# A nanobody against the helical face of an HPt domain

Let's begin with a leucine, a hydrophobic side chain sitting among aspartates and glutamates on a face built from helices. It belongs to our target, an HPt domain-containing protein from the Terrabacteria group, and our binder is a nanobody. Every structure and outcome here is a computed prediction, untested by experiment.

The target sequence: MDREQQVKLNFLEEAEAYYDRMESALLGGRQGDGDASNLDEVLRAAHSIKGGAAMMGFTPLSRVAHRLEDFLKILRARHGLAPLATDLETLLLQGVDSLRRVNQQHRLGRVVEESWLEREVYPPLRH

The starting nanobody: DVQLQASGGGSVQAGGSLRLSCVASQNVSSFSVMGWYRQVPGSQRERVALITRTHTKYAGSVEGRFTISRDNAKNSIYLQMNNLKPEDSAVYYCRALSAGDYWGQGTQVTVSS

In silico complex, binder last:
Amino acid sequence: MDREQQVKLNFLEEAEAYYDRMESALLGGRQGDGDASNLDEVLRAAHSIKGGAAMMGFTPLSRVAHRLEDFLKILRARHGLAPLATDLETLLLQGVDSLRRVNQQHRLGRVVEESWLEREVYPPLRH
Amino acid sequence: DVQLQASGGGSVQAGGSLRLSCVASQNVSSFSVMGWYRQVPGSQRERVALITRTHTKYAGSVEGRFTISRDNAKNSIYLQMNNLKPEDSAVYYCRALSAGDYWGQGTQVTVSS
Repeated sequence: MDREQQVKLNFLEEAEAYYDRMESALLGGRQGDGDASNLDEVLRAAHSIKGGAAMMGFTPLSRVAHRLEDFLKILRARHGLAPLATDLETLLLQGVDSLRRVNQQHRLGRVVEESWLEREVYPPLRH
Repeated sequence: DVQLQASGGGSVQAGGSLRLSCVASQNVSSFSVMGWYRQVPGSQRERVALITRTHTKYAGSVEGRFTISRDNAKNSIYLQMNNLKPEDSAVYYCRALSAGDYWGQGTQVTVSS
């Protein structure tokens, strides 16, 4: 395996930890805690995936991360530090799942087609 | 299009147990966000339990009594409900989120005093 491919695969493996942290931040971390969310932590992770994926040439992954980042910025502007409604929390978890699904396609060496992204990954986001 | 079939409801006495099952018509794999919701007539549906690839979360009123689990090979999730209380009586719905947002038809749970 050449060195460039190994660096790209290492990125995709490291990205899984970002998705885990995003889910933990959205779900409030520990059992028994109130519904607290840290949108800033999720936003920073989405931003990091967007930039890292672009640098590694994983354009589909970068695009999904960018869309999630944009949605998070809108939510932060509307809600500030207020706890997320259950429906918004669920939509954000769906967004993190979309990152994992695209990440998995890249790990398997599959071509991620735009039609697949439009059908399976890009749910409409609300303002 | 995903269809979800919920089952396992019934009548039990307080302190009893039930296990709910939800079978998806298509592979909803480890990338899906799935959960159980319940509704008493005249109220909105409330989330009881949620499962992702790596995490679970429960409503405070059921924590320690209910357990959500997933069997990806069977395209199913389950809700083990222990130490049931009369206030747990409701229609229970499963939900799956992937590209779309899908709900099962529901299964009735009735807990007698």

Numbering runs sequentially along each chain, with no antibody scheme. We compare each variant with the best design so far, which we call the reference.

## R53G

Here R53G is examined, removing a CDR2 arginine that forms a salt bridge with target Glu16 but lies near the target's positive Arg100. Predicted binding is greatly diminished. The nanobody can no longer be placed reliably, perhaps because glycine both gives up the charge and loosens the loop.

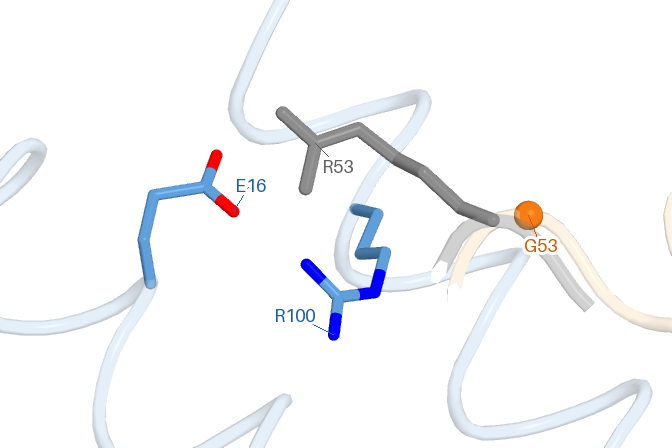
R53G beside target Glu16 and Arg100, with the old side chain gray, the new one orange and target residues blue. Only one of the repeated predictions is pictured each time, with dashes for its possible hydrogen bonds; the discussion ignores those that don't recur across predictions.

## S32T

In CDR1, Ser32 makes a backbone hydrogen bond to target Asp97. When S32T is introduced, the modelled complex is essentially no different, so serine stays. Threonine also bonds to Asp97 and rests against it, but its extra methyl apparently adds little.

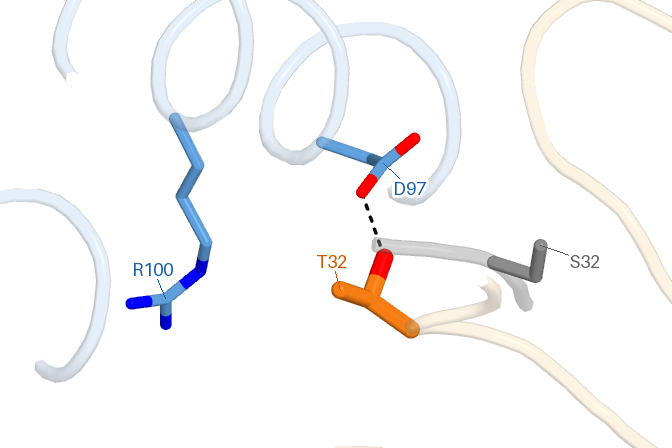
S32T with target Asp97 and Arg100.

## T52H

Thr52, in CDR2, lies against target Glu23 and hydrogen-bonds to it. T52H leaves the predicted complex about as stable as before, and we keep threonine. Histidine touches target Glu23, Leu93 and Asp97, moving the hydrogen bond to Asp97, while binder Arg53 gains a salt bridge to Glu23. It looks like an even trade.

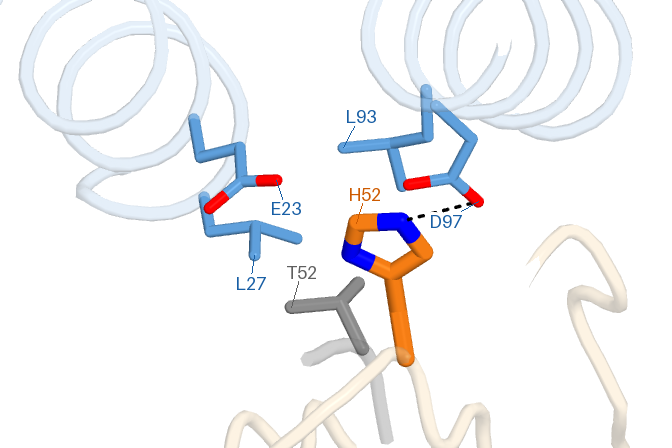
T52H among target Glu23, Leu27, Leu93 and Asp97.

## Y58L

Tyr58, also in CDR2, has no lasting contact with the target. In the presence of Y58L, predicted binding appears enhanced, and this variant becomes the reference. Leucine makes no lasting contact either, so the contacts don't explain the gain.

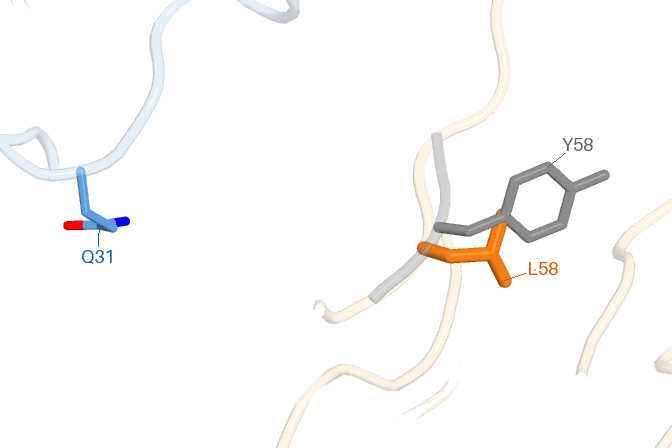
Y58L with target Gln31.

## S32G

Here S32G is examined, at a serine that now touches target Gln94 and Asp97 and hydrogen-bonds to the latter. Computed binding is enhanced, and we carry glycine forward. It only grazes Asp97; elsewhere, binder Arg47 gains a hydrogen bond to target Thr90, and binder His55 loses one to target Glu23. Removing the side chain may let the nanobody settle differently.

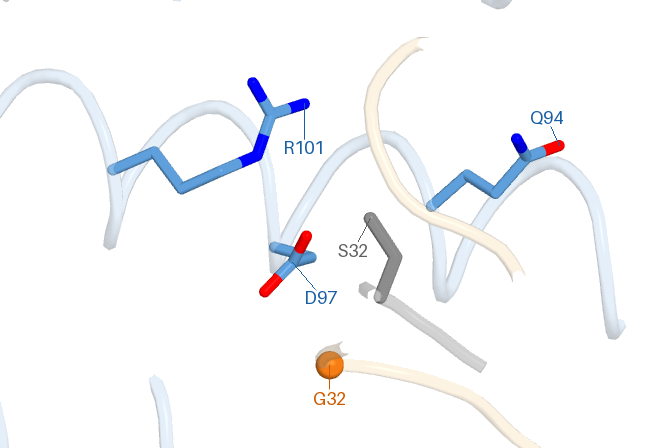
S32G near target Gln94, Asp97 and Arg101.

## L97K

Over in CDR3, Leu97 rests on target Gln94. When L97K is introduced, the modelled complex is weaker. Lysine touches target Thr90 and Gln94 and even hydrogen-bonds to Gln94, but that may not repay the cost of drawing a charge partly out of water.

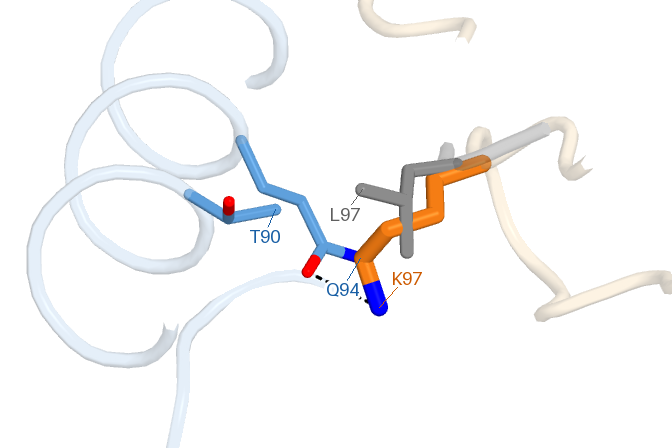
L97K with target Thr90 and Gln94.

## L58T

L58T puts a small polar residue in place of the binder's Leu58, which has no steady partner on the target. The predicted outcome is an essentially unchanged complex, so leucine remains. Threonine finds no partner either. Perhaps the earlier gain owes more to losing tyrosine than to acquiring leucine.

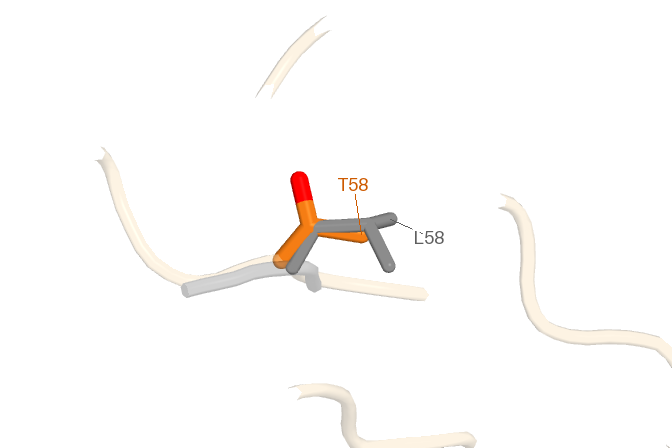
L58T, with no target residue near enough to show.

## L97Y

We return to the binder's Leu97 and its contact with target Gln94. In the presence of L97Y, predicted binding appears diminished. Tyrosine lies against both Thr90 and Gln94 of the target, but a flat ring may fit there less comfortably than a branched aliphatic group.

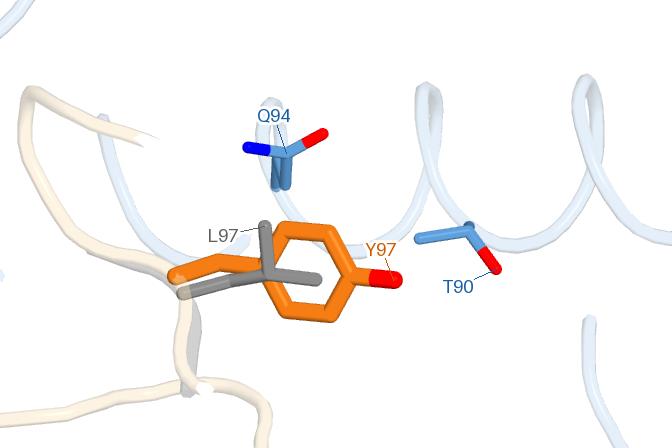
L97Y beside target Thr90 and Gln94.

## G32A

Here G32A is examined, adding a methyl where the binder's glycine just brushes target Asp97. Modelled binding is diminished. Alanine presses on Asp97, while binder Arg47 loses its bond to target Thr90 and binder Leu50 loses contact with target Leu93. Even a small side chain seems to alter how the nanobody sits.

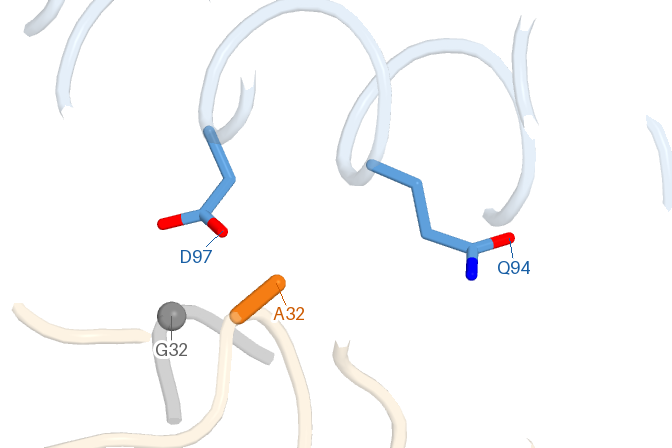
G32A with target Gln94 and Asp97.

## G100Q

Gly100, in CDR3, makes only glancing contact with target Gln94. When G100Q is introduced, the computed complex is weaker. Glutamine finds no steady partner. Binder His55 regains its bond to target Glu23, and binder Arg53 trades target Arg100 for Arg101 as a neighbour. None of this clearly explains the loss; the loop may need glycine's flexibility.

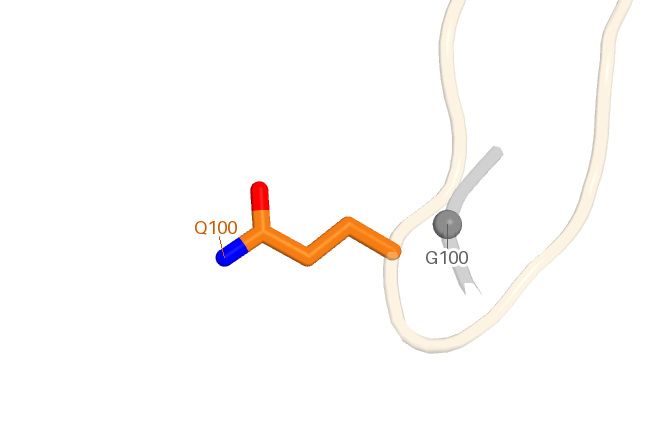
G100Q, with no target residue within drawing range.

## R53A

In the current reference, binder Arg53 forms a salt bridge with target Asp97 and lies against target Arg100. R53A is predicted to destabilize the complex. Alanine scarcely reaches target Glu23. Together with the glycine variant, this suggests that arginine's pairing with nearby acids outweighs the repulsion from Arg100.

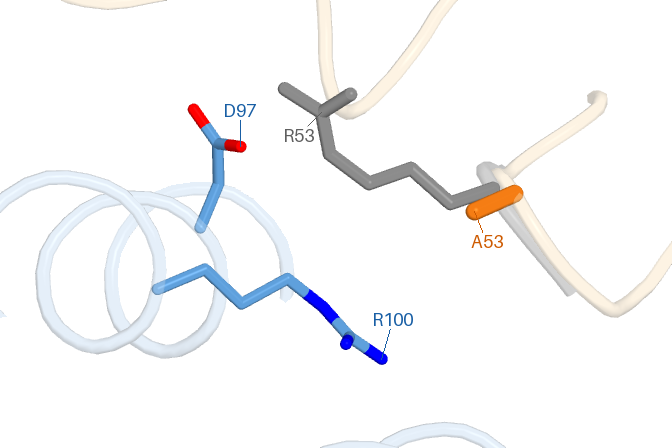
R53A with target Asp97 and Arg100.

## T52V/K57W/S98K/A99K

In CDR2, Thr52 bonds to target Glu23 and touches Leu93, while the nanobody's Lys57 touches target Leu27 and pairs with Glu89. In CDR3, Ser98 makes a backbone hydrogen bond to target Gln94, and Ala99 meets target Glu120.

In the presence of T52V/K57W/S98K/A99K, predicted binding appears sharply diminished, and no reliable arrangement emerges. Losing both a hydroxyl and a salt bridge could be responsible, but we can't single out a substitution.

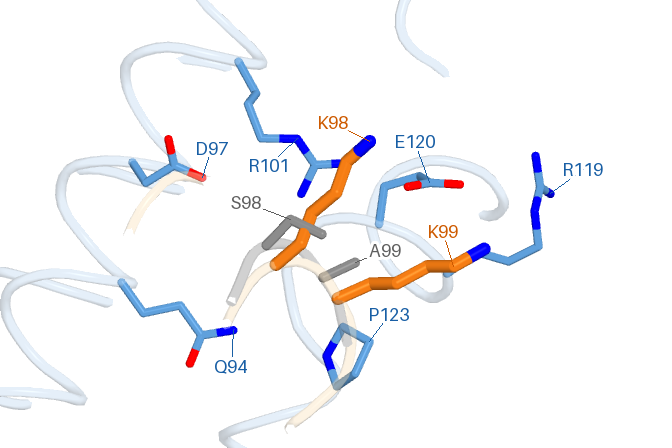
S98K and A99K near target Gln94, Asp97, Arg119 and Glu120.

## L50M/T54L/L97K/G100D

Here L50M/T54L/L97K/G100D is examined. Binder Leu50 sits against target Leu27 and Leu93, binder Thr54 bonds to target Glu23, and CDR3's Leu97 and Gly100 both meet target Gln94, the glycine only faintly.

Computed binding is greatly diminished, leaving the nanobody's placement uncertain. L97K is already unfavorable alone, and the other substitutions probably add to its cost.

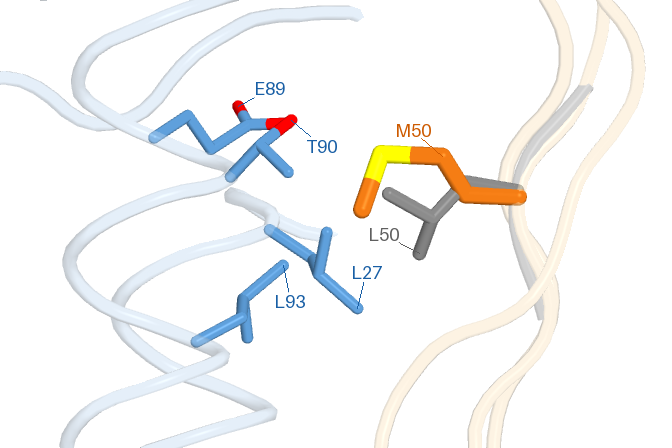
L50M laid onto the earlier design's pose, with target Leu27, Glu89, Thr90 and Leu93.

## G32F/L50R/L97F/G100F

The binder's Gly32 and Gly100 skim target Asp97 and Gln94 respectively; its Leu50 meets the two target leucines, and its Leu97 meets Gln94. When G32F/L50R/L97F/G100F is introduced, the modelled complex is far weaker. We have no trustworthy geometry to inspect, but three bulky rings and a charge facing a hydrophobic patch are all plausible liabilities.

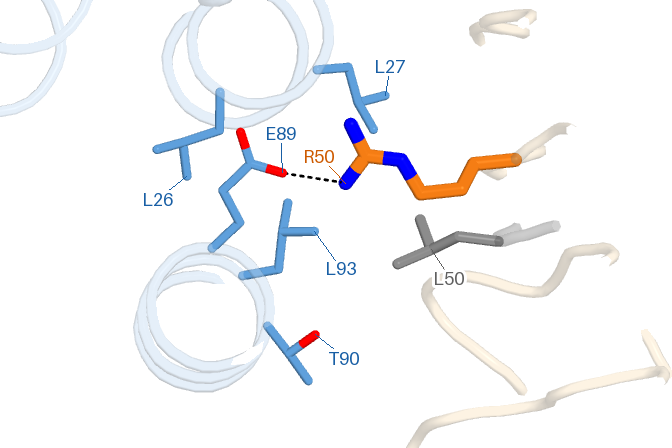
L50R among target Leu26, Leu27, Glu89, Thr90 and Leu93.

## L50Y

Now take binder Leu50 alone, nestled against target Leu27 and Leu93. The predicted outcome of L50Y is a strongly destabilized complex. Tyrosine keeps only Leu27, and the nanobody shifts. Binder Arg47 lets go of target Thr86 and Thr90, and binder Thr52 loses its bond to target Glu23. New contacts, including binder Leu97 on target Leu93, don't compensate. The ring is probably too large for this spot.

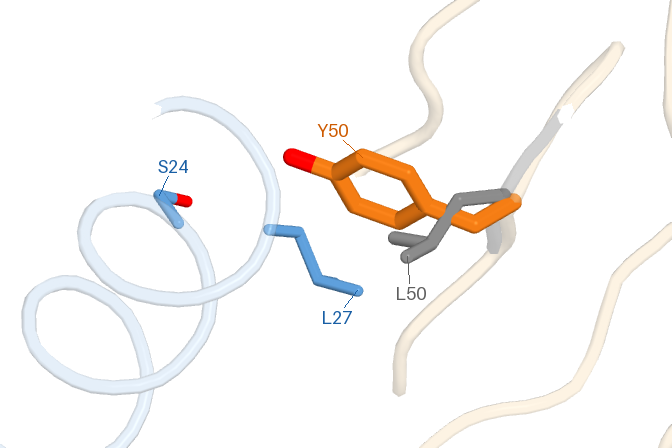
L50Y with target Ser24 and Leu27, the old binder laid onto the new pose.

## L97N

L97N places an amide of similar size where binder Leu97 leans on target Gln94. In its presence, predicted binding appears diminished. Asparagine still touches Gln94, so the partner is unchanged. Lysine, tyrosine and asparagine all bring polar groups, which suggests that leucine's purely nonpolar surface matters.

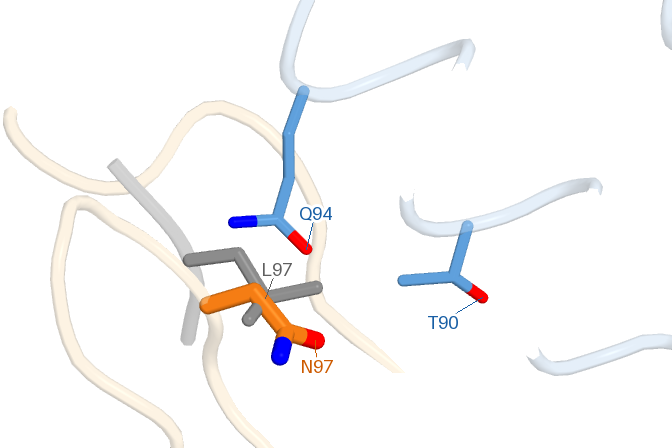
L97N next to target Thr90 and Gln94.

## V33E/T52H/T54H/H55R

Here V33E/T52H/T54H/H55R is examined. Val33, in CDR1, touches target Leu93. Binder Thr52 and Thr54 both hydrogen-bond to target Glu23, and binder His55 lies across target Glu23, Ser24 and Leu27. Predicted binding is enhanced, and all four substitutions enter the reference.

Binder Arg55 keeps the histidine's packing partners and adds salt bridges to target Asp20 and Glu23. Binder His52 touches target Glu23 and Leu93 and bonds to Asp97. The nanobody's Glu33 hydrogen-bonds to target Thr90, while its His54 only brushes target Asp20. In exchange, binder Arg47, Leu50 and Lys57 lose their respective contacts with target Thr90, Leu93 and Leu27.

A long cation reaching two carboxylates is an attractive explanation, but the gain belongs to the group. Only T52H has been tried alone, on an earlier reference, and there it makes little difference.

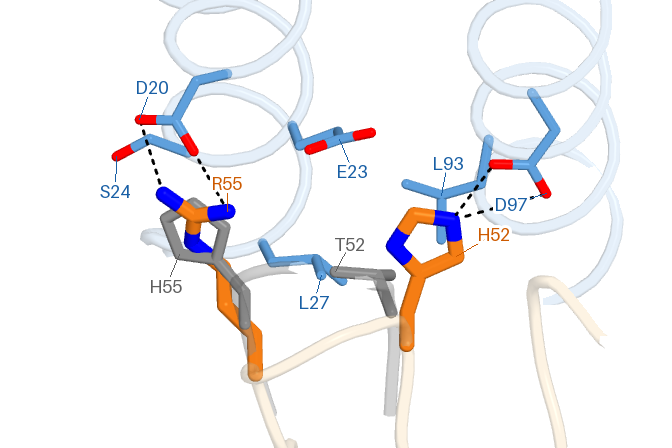
H55R and T52H with target Asp20, Glu23, Ser24, Leu27, Leu93 and Asp97.

## What this target wants from a binder

The best design overall carries S32G/V33E/T52H/T54H/H55R/Y58L. It is predicted to bind far better than the starting nanobody, with a confidently modelled interface.

Its sequence: DVQLQASGGGSVQAGGSLRLSCVASQNVSSFGEMGWYRQVPGSQRERVALIHRHRTKLAGSVEGRFTISRDNAKNSIYLQMNNLKPEDSAVYYCRALSAGDYWGQGTQVTVSS

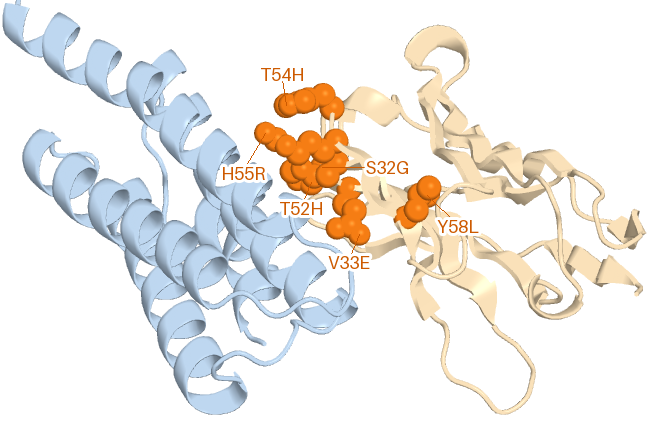
The whole final complex, with the target pale blue, the binder pale orange and side chains that differ from the start as orange spheres.

The predictions favor long, positive side chains facing the target's acids: binder Arg47 and Lys57 at Glu89, binder Arg53 at Glu23, and binder Arg55 at Asp20 and Glu23. They favor leucine at binder position 50, against target Leu27, and at position 97, against target Thr90 and Gln94. The nanobody's Glu33 and His52 supply hydrogen bonds, though they and Arg55 are favored only as part of a set, and its small Ala99 meets target Glu120.

Among the residues tried, the predictions prefer glycine at binder positions 32 and 100, and leucine or threonine over tyrosine at 58. They argue against trimming Arg53, putting tyrosine at 50, or bringing polar groups to 97, even when the new side chain touches more of the target.